Substitutions in an antibody Fv modelled against a Bifidobacterium HTH cro/C1-type domain-containing protein

The target is an HTH cro/C1-type domain-containing protein from Bifidobacterium: MTNKQSMADRWIGATVSRLLKEDGYKYSDMARRMRMPYSTFSAKRHGRSPFSFPEIYAICLITGRDPAEFVPPKSHLRLLPKHPGK

The starting Fv, numbered sequentially along each chain, is: VH: QVQLVQSGAEVKETGESLNISCKVSGNIKNLGIISWVRQMPGNGLEWMGRIIALDSEINYRPSFQGHVTISADKSTSTAYLQWRSLKASDTAMYYCARDRVILVGTYALIAGLEIWGQGTMVTVSS VL: EIVMTQSPLTLPVTPGAPASISCRSSQSLVNSEGDTLLDWYLQKPGQSPQLLIYLASNRASGVPDRFSGSGSGTDFTLKISRVEAEDVGVYYCMQSLRGGDFGQGTRLEIK

The two are predicted to dock like this:
Amino acid sequence: MTNKQSMADRWIGATVSRLLKEDGYKYSDMARRMRMPYSTFSAKRHGRSPFSFPEIYAICLITGRDPAEFVPPKSHLRLLPKHPGK
Amino acid sequence: QVQLVQSGAEVKETGESLNISCKVSGNIKNLGIISWVRQMPGNGLEWMGRIIALDSEINYRPSFQGHVTISADKSTSTAYLQWRSLKASDTAMYYCARDRVILVGTYALIAGLEIWGQGTMVTVSS
Amino acid sequence: EIVMTQSPLTLPVTPGAPASISCRSSQSLVNSEGDTLLDWYLQKPGQSPQLLIYLASNRASGVPDRFSGSGSGTDFTLKISRVEAEDVGVYYCMQSLRGGDFGQGTRLEIK
Repeated sequence: MTNKQSMADRWIGATVSRLLKEDGYKYSDMARRMRMPYSTFSAKRHGRSPFSFPEIYAICLITGRDPAEFVPPKSHLRLLPKHPGK
Repeated sequence: QVQLVQSGAEVKETGESLNISCKVSGNIKNLGIISWVRQMPGNGLEWMGRIIALDSEINYRPSFQGHVTISADKSTSTAYLQWRSLKASDTAMYYCARDRVILVGTYALIAGLEIWGQGTMVTVSS
Repeated sequence: EIVMTQSPLTLPVTPGAPASISCRSSQSLVNSEGDTLLDWYLQKPGQSPQLLIYLASNRASGVPDRFSGSGSGTDFTLKISRVEAEDVGVYYCMQSLRGGDFGQGTRLEIK
């Protein structure tokens, strides 16, 4: 359901936001480097829409960060419903 | 801010080996994409090649391929330029520089050398 | 390999006057996405090169607005609207479409 996907997207967006701040990148500069309208980038950083894998990889190439840093914790990736009691 | 800090000046003889380094320093912890640029005494700039540290892809200018080795150590955030056997014609200033990356559709575009090291002067005498 | 040809090779300029540097490439620098892979650098005396302009016309961070780049295809121009003493040095264009190739450099001097 959308809530589980939204949890992963929120985590990834928050992680992008935090790591860019740590690395001294302005969000507007990153949006420009990604050729993304600022409002679109803002929506993705807040988890309202997902980053694509090419977008995450580009952030990694720009910042030098490892893609593994953007893999959400298991608790944010449970996308399959629990098996009903048999 | 990010800085590239290069190893110190070298005075060598022909036939000796040499390894010079370029370390990422400052807020950025990882190499990214690093190019090497040669400037022979009294001459202009020559791009030698680059390494994409994330996947270890190396692109050499053909005239330098086989004459130098470009490498990186991601654990120490350091790029290297190496010679097995120096020639007098290797006397030059050597710069490392961090490549600018821009996303275009689904592709990364390498466009410009946005951050430069201080240079390493290499002098090779016969 | 793409041949990059700059003119003039030496440019004496009166302080406060405009300056213009030309760069030509042996091949179009426009990629399949429509981007023009031409950069400009300044190397001040005794210093490392610094990026001035990327993608033909975009100023790098911290570069004064008196610097501007224009052109597409094979013909490019760097302009300085009012030359200042700190602008002295050697200016290089560079293609980044395939690997990299620098022009020979243009030495800007104050008269």

All structures and binding outcomes here come from computation, not measurement.

With VH p.Val104Gln and p.Glu114Tyr, the binder's predicted hold on the target loosens. In CDR-H3 of the starting design, Val104 rests against target Arg35 and Glu114 forms a salt bridge with target Arg33. The mutant cannot be placed reliably, but tyrosine lacks the charge for that bridge, which may contribute. Neither substitution is kept.

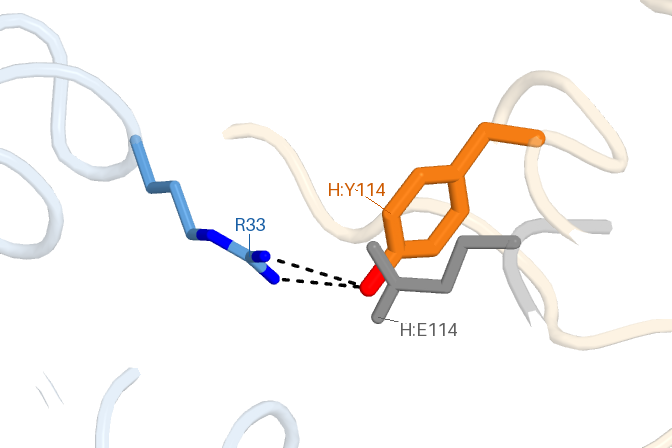
VH p.Glu114Tyr beside target Arg33, with the old side chain gray, the new one orange and the target blue. Here and below, any dashes link polar atoms that lie close in one sampled model; the text counts only contacts that most of the models share.

The next mutant carries VH p.Gly32Tyr and p.Arg100Tyr, and is predicted to bind more loosely than the starting design. Gly32 in CDR-H1 grazes target Leu61 and Gly64, while Arg100 in CDR-H3 lies near the similarly charged target Arg33. Removing that repulsion could help, but the added rings may be hard to accommodate. The mutant's position is uncertain, and it is dropped.

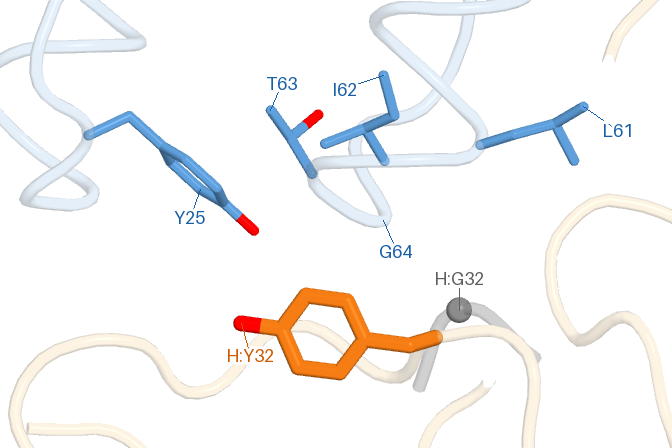
VH p.Gly32Tyr with target Tyr25 and Leu61 to Gly64.

With VH p.Leu54Glu and p.Glu114Trp in place, predicted engagement is far worse. Leu54 in CDR-H2 sits against target Tyr57, Cys60 and Pro67, a largely nonpolar patch that probably suits a carboxylate poorly. Tryptophan also removes the charge that pairs with target Arg33. No dependable pose emerges to separate these effects, and the starting design stays.

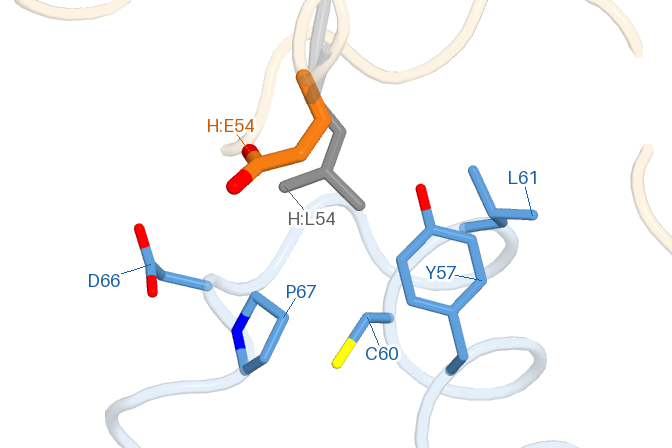
VH p.Leu54Glu overlaid on the earlier pose, near target Tyr57, Cys60 and Pro67.

If VH p.Asn30Leu and p.Gly32Asn are introduced, predicted binding is about the same. Leu30 in CDR-H1 keeps the contact with target Gly64 and adds Arg65, and Asn32 hydrogen-bonds to the backbone of target Ile62. However, VH Arg98 loses its own bond to that backbone and approaches target Arg33, while VH Arg100 nears target Arg32. Gains and repulsions may cancel, and the pair is not retained.

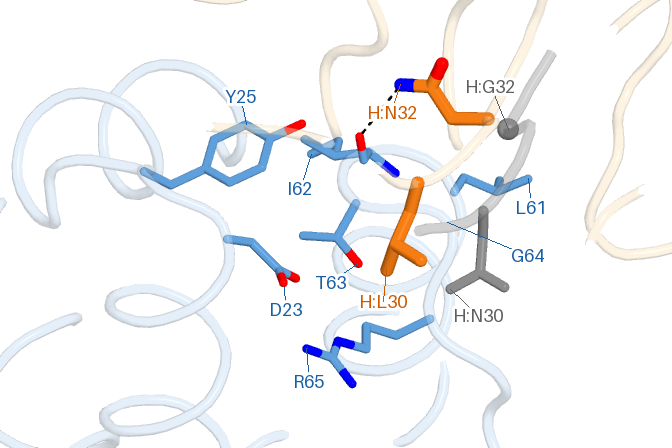
VH p.Asn30Leu and p.Gly32Asn with target Asp23, Tyr25 and Leu61 to Arg65.

With VH p.Ile28Lys and p.Arg100Leu, the modelled hold weakens. Ile28 in CDR-H1 lies against target Asp23 and Tyr25. Lysine could in principle pair with the aspartate, and leucine removes a positive charge near target Arg33, but the mutant has no trustworthy pose to explain the decline. It is discarded.

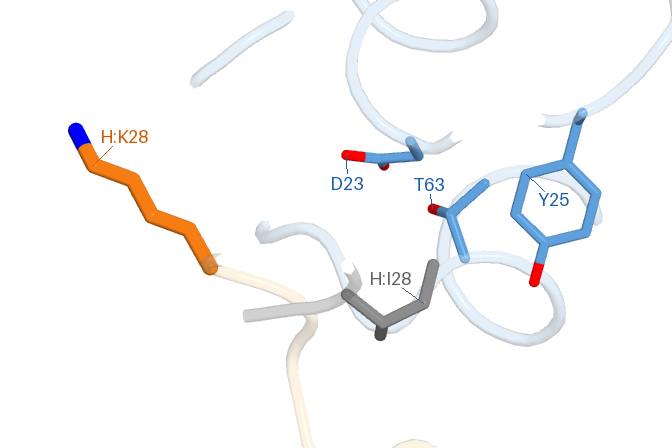
VH p.Ile28Lys overlaid on the earlier pose, near target Asp23, Tyr25 and Thr63.

Combining VH p.Ile28Leu and p.Val101Phe gives a looser predicted binder than the starting design. Leucine changes the branching beside target Tyr25, and phenylalanine enlarges the CDR-H3 residue that meets target Ile62. Both remain hydrophobic, so shape may matter here, although the new contacts are unresolved. Neither is kept.

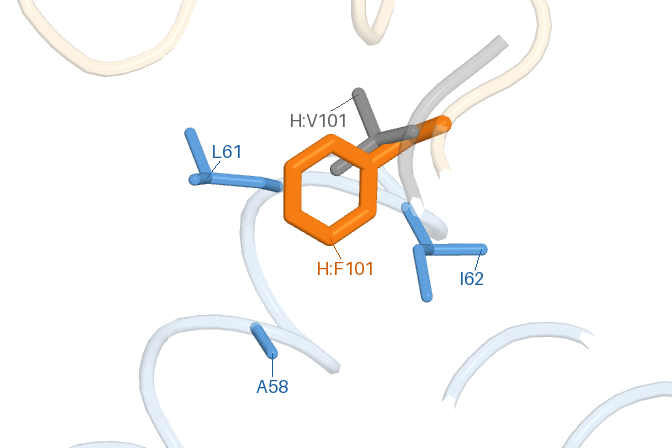
VH p.Val101Phe with target Ala58, Leu61 and Ile62.

With VH p.Arg98Gly and VL p.Leu55Ile in place, the target is predicted to be engaged better. Arg98 in CDR-H3 had hydrogen-bonded to the backbone of target Ile62 and Thr63, and Leu55 in CDR-L2 had brushed target Arg35. Neither replacement makes a consistent contact. Arg35 also loses its salt bridge with VL Asp35 and its packing with VH Ile102.

In exchange, VH Lys29 settles against target Asp23 with a backbone hydrogen bond, and the VH Asn30 backbone bonds to target Tyr25. Removing the long arginine may let CDR-H1 seat more closely, though neither substitution is tested alone. This mutant becomes the best design so far.

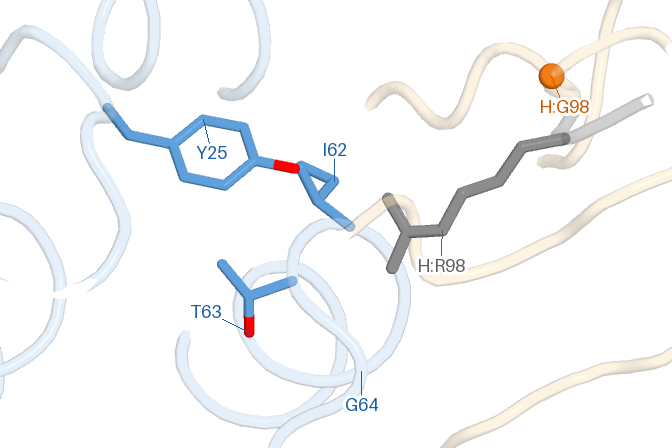
VH p.Arg98Gly with target Tyr25, Ile62, Thr63 and Gly64.

If VH p.Gly32Thr and p.Val104Leu are introduced, predicted binding is greatly impaired. In the best design so far, Gly32 shares a backbone hydrogen bond with target Ile62, whereas Val104 only skims target Arg35. A branched side chain could disturb that close backbone approach, but the mutant's placement is too uncertain to tell. It is set aside.

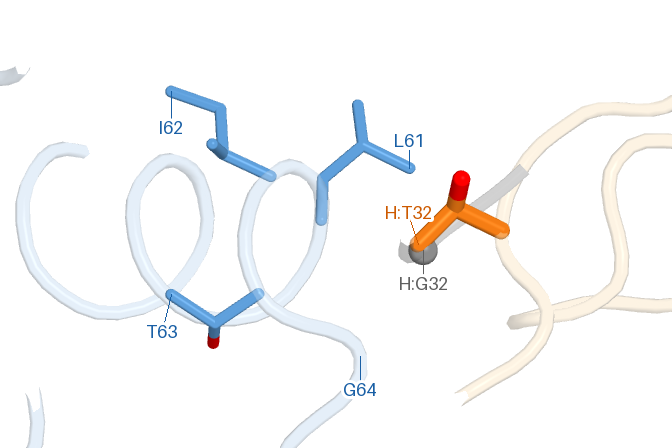
VH p.Gly32Thr with target Leu61 to Gly64.

With VH p.Gly32Phe and p.Ile102Tyr, the predicted hold loosens sharply. Ile102 in CDR-H3 has only marginal contact with target Arg33 and Arg35, so crowding of the Gly32 bond to target Ile62 is a plausible cause. Without a reliable pose this remains an inference, and both substitutions are dropped.

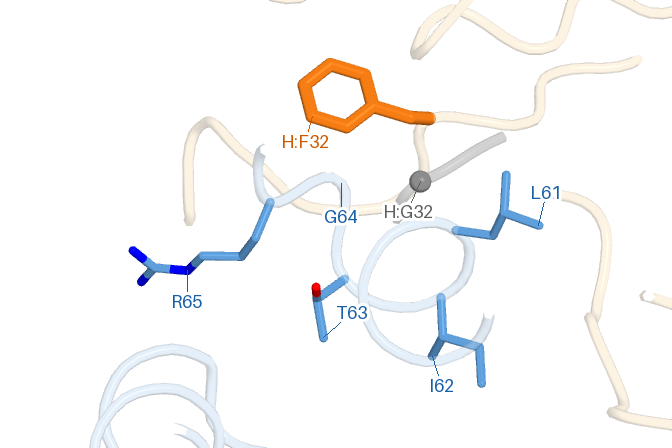
VH p.Gly32Phe with target Leu61 to Arg65.

The mutant with VH p.Gly32Ala and p.Leu103Lys is a far looser predicted binder than the best design so far. Leu103 in CDR-H3 bonds backbone to backbone with target Arg33 and nestles among Met34, Pro54, Glu55 and Ala58. Lysine may pay to bury its charge there despite the nearby glutamate, and even alanine may crowd position 32. The pose is undetermined, and the mutant is not kept.

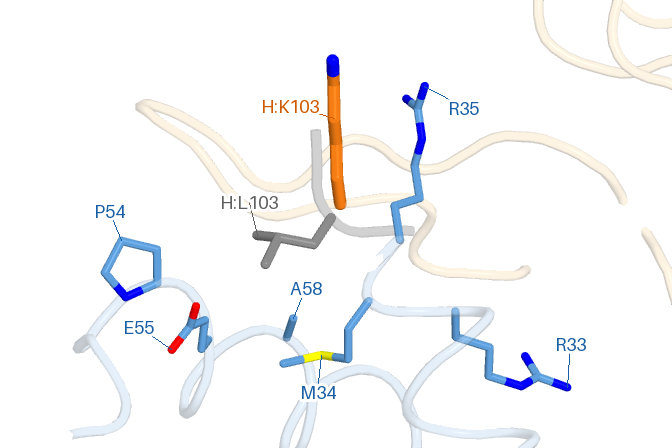
VH p.Leu103Lys overlaid on the earlier pose, near target Arg33, Met34, Glu55 and Ala58.

With VH p.Ala53Asn and p.Leu103Met in place, modelled engagement improves. Asn53 in CDR-H2, like alanine, only lightly meets target Gly64. Met103 preserves leucine's backbone bond and packing partners, and VH Leu54 picks up contact with target Cys60. Flexible, nonpolar methionine may fit its site better, but such similar contacts explain little. Both substitutions are carried forward.

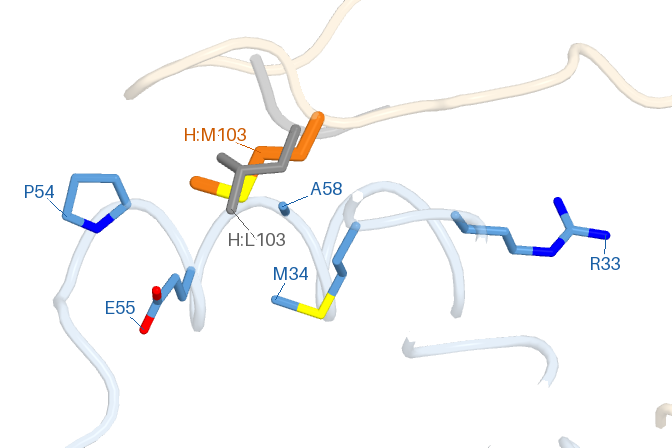
VH p.Leu103Met with target Arg33, Met34, Pro54, Glu55 and Ala58.

If VH p.Ile28Lys and p.Asp55Glu are introduced, predicted binding is impaired. Lys28 adds a hydrogen bond to the existing contact with target Tyr25. In CDR-H2, Glu55 reaches and hydrogen-bonds to target Tyr57, where aspartate had no lasting contact. Yet the backbone bonds from VH Lys29, Asn30 and Gly32 to target Asp23, Tyr25 and Ile62 disappear. That loss seems to outweigh the gains, and the pair is rejected.

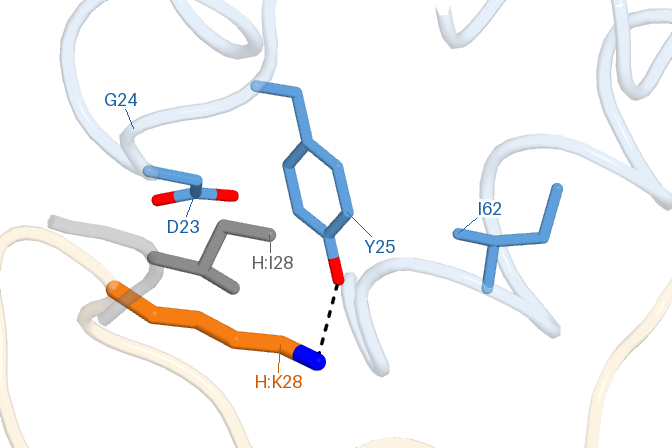
VH p.Ile28Lys with target Asp23, Gly24, Tyr25 and Ile62.

With VH p.Asn30Arg and p.Leu54Met, the predicted hold tightens. Arg30 replaces a hydrogen bond to target Asp23 with a salt bridge, keeps the backbone bond to Tyr25, and lies along Asp23, Thr63 and Arg65. These gains may offset the nearby positive charge of Arg65. Met54 covers the same target residues as leucine, namely Tyr57, Cys60, Leu61 and Pro67. Their separate contributions are unknown, and this mutant becomes the best design so far.

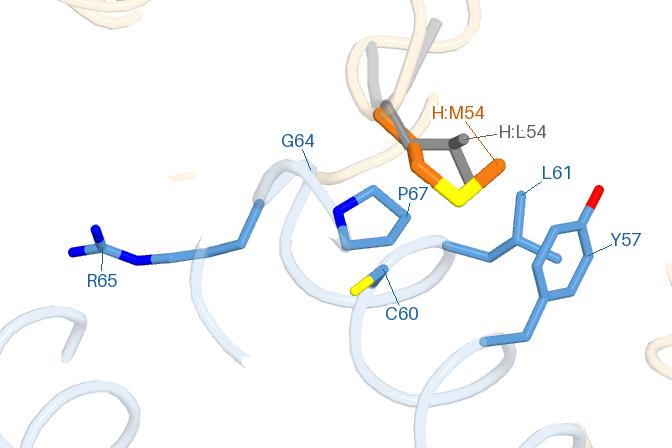
VH p.Leu54Met with target Tyr57, Cys60, Leu61 and Pro67.

Pairing VH p.Met54Leu with p.Asp55Glu gives a looser predicted binder. Leu54 touches the same patch as methionine, and neither acidic residue at position 55 holds a stable contact, so the contacts do not explain the decline. Met54 and Asp55 stay.

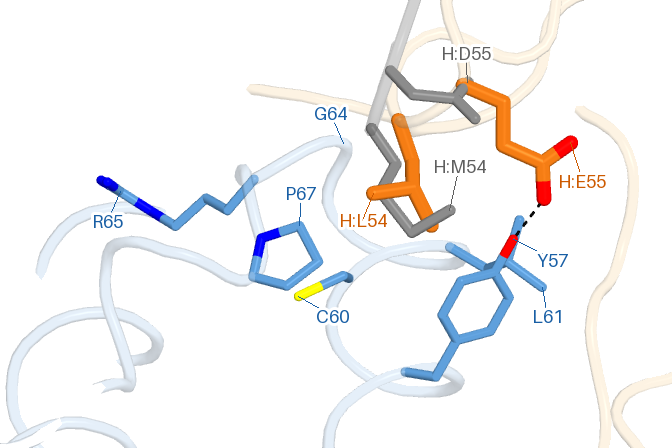
VH p.Met54Leu and p.Asp55Glu near target Tyr57, Cys60, Leu61 and Pro67.

With VH p.Met54Leu and p.Gly98Arg in place, predicted engagement is far worse. Position 54 again keeps its partners, but Arg98 now brings positive charge near target Arg33. VH Lys29 loses its packing against target Asp23. VH Arg30 gains a bond to the backbone of target Gly64 but loses its Tyr25 bond and Thr63 contact. Arginine plausibly unsettles CDR-H1, though leucine may share the cost. Neither is retained.

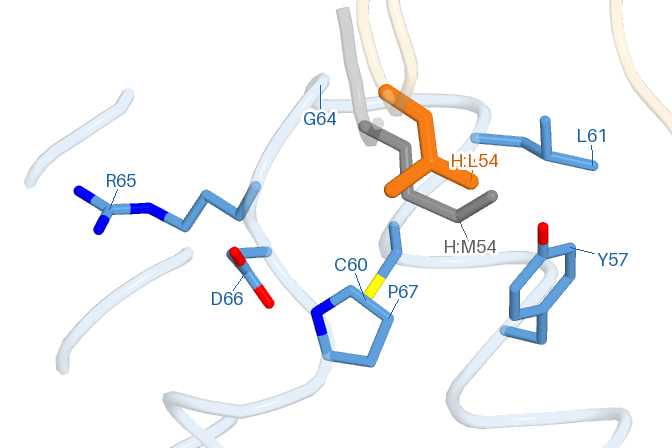
VH p.Met54Leu with target Tyr57, Cys60, Leu61 and Pro67.

The best design overall carries VH p.Asn30Arg, p.Ala53Asn, p.Leu54Met, p.Arg98Gly and p.Leu103Met, with VL p.Leu55Ile. It has a confidently modelled interface and is predicted to bind far better than the start.

Its sequence is: VH: QVQLVQSGAEVKETGESLNISCKVSGNIKRLGIISWVRQMPGNGLEWMGRIINMDSEINYRPSFQGHVTISADKSTSTAYLQWRSLKASDTAMYYCAGDRVIMVGTYALIAGLEIWGQGTMVTVSS VL: EIVMTQSPLTLPVTPGAPASISCRSSQSLVNSEGDTLLDWYLQKPGQSPQLLIYIASNRASGVPDRFSGSGSGTDFTLKISRVEAEDVGVYYCMQSLRGGDFGQGTRLEIK

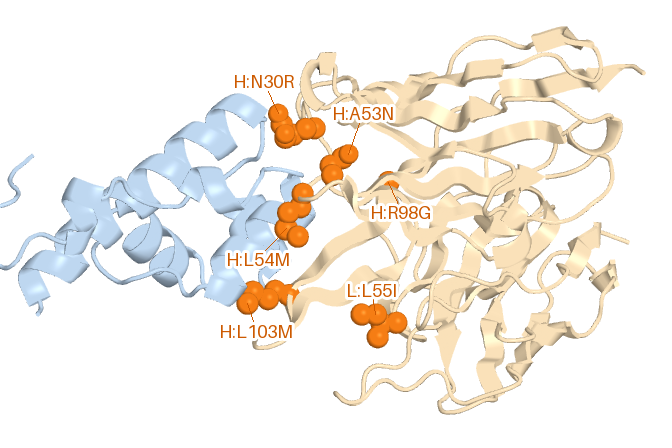
The final complex, with the target pale blue, the binder pale orange and side chains that differ from the start as orange spheres.

For this target, the predictions favor an interface carried by VH, with CDR-H1 backbone bonds to target Asp23, Tyr25 and Ile62. Glycine at VH 32 and 98 appears to suit that arrangement, although Asn32 is tolerated in one mutant of the starting design. Flexible nonpolar side chains at VH 54 and 103 suit the patches around target Tyr57 and Met34, supported by VH Ile28 on target Tyr25 and VH Val101 on target Ile62. VH Arg30 and Glu114 supply complementary charges for target Asp23 and Arg33.

Because substitutions come in pairs, the cautions are tentative. The predictions disfavor charge at VH 54 or 103, aromatic or β-branched residues at VH 32, arginine at VH 98, loss of the acid at VH 114, and new side-chain bonds gained at the expense of the CDR-H1 backbone bonds.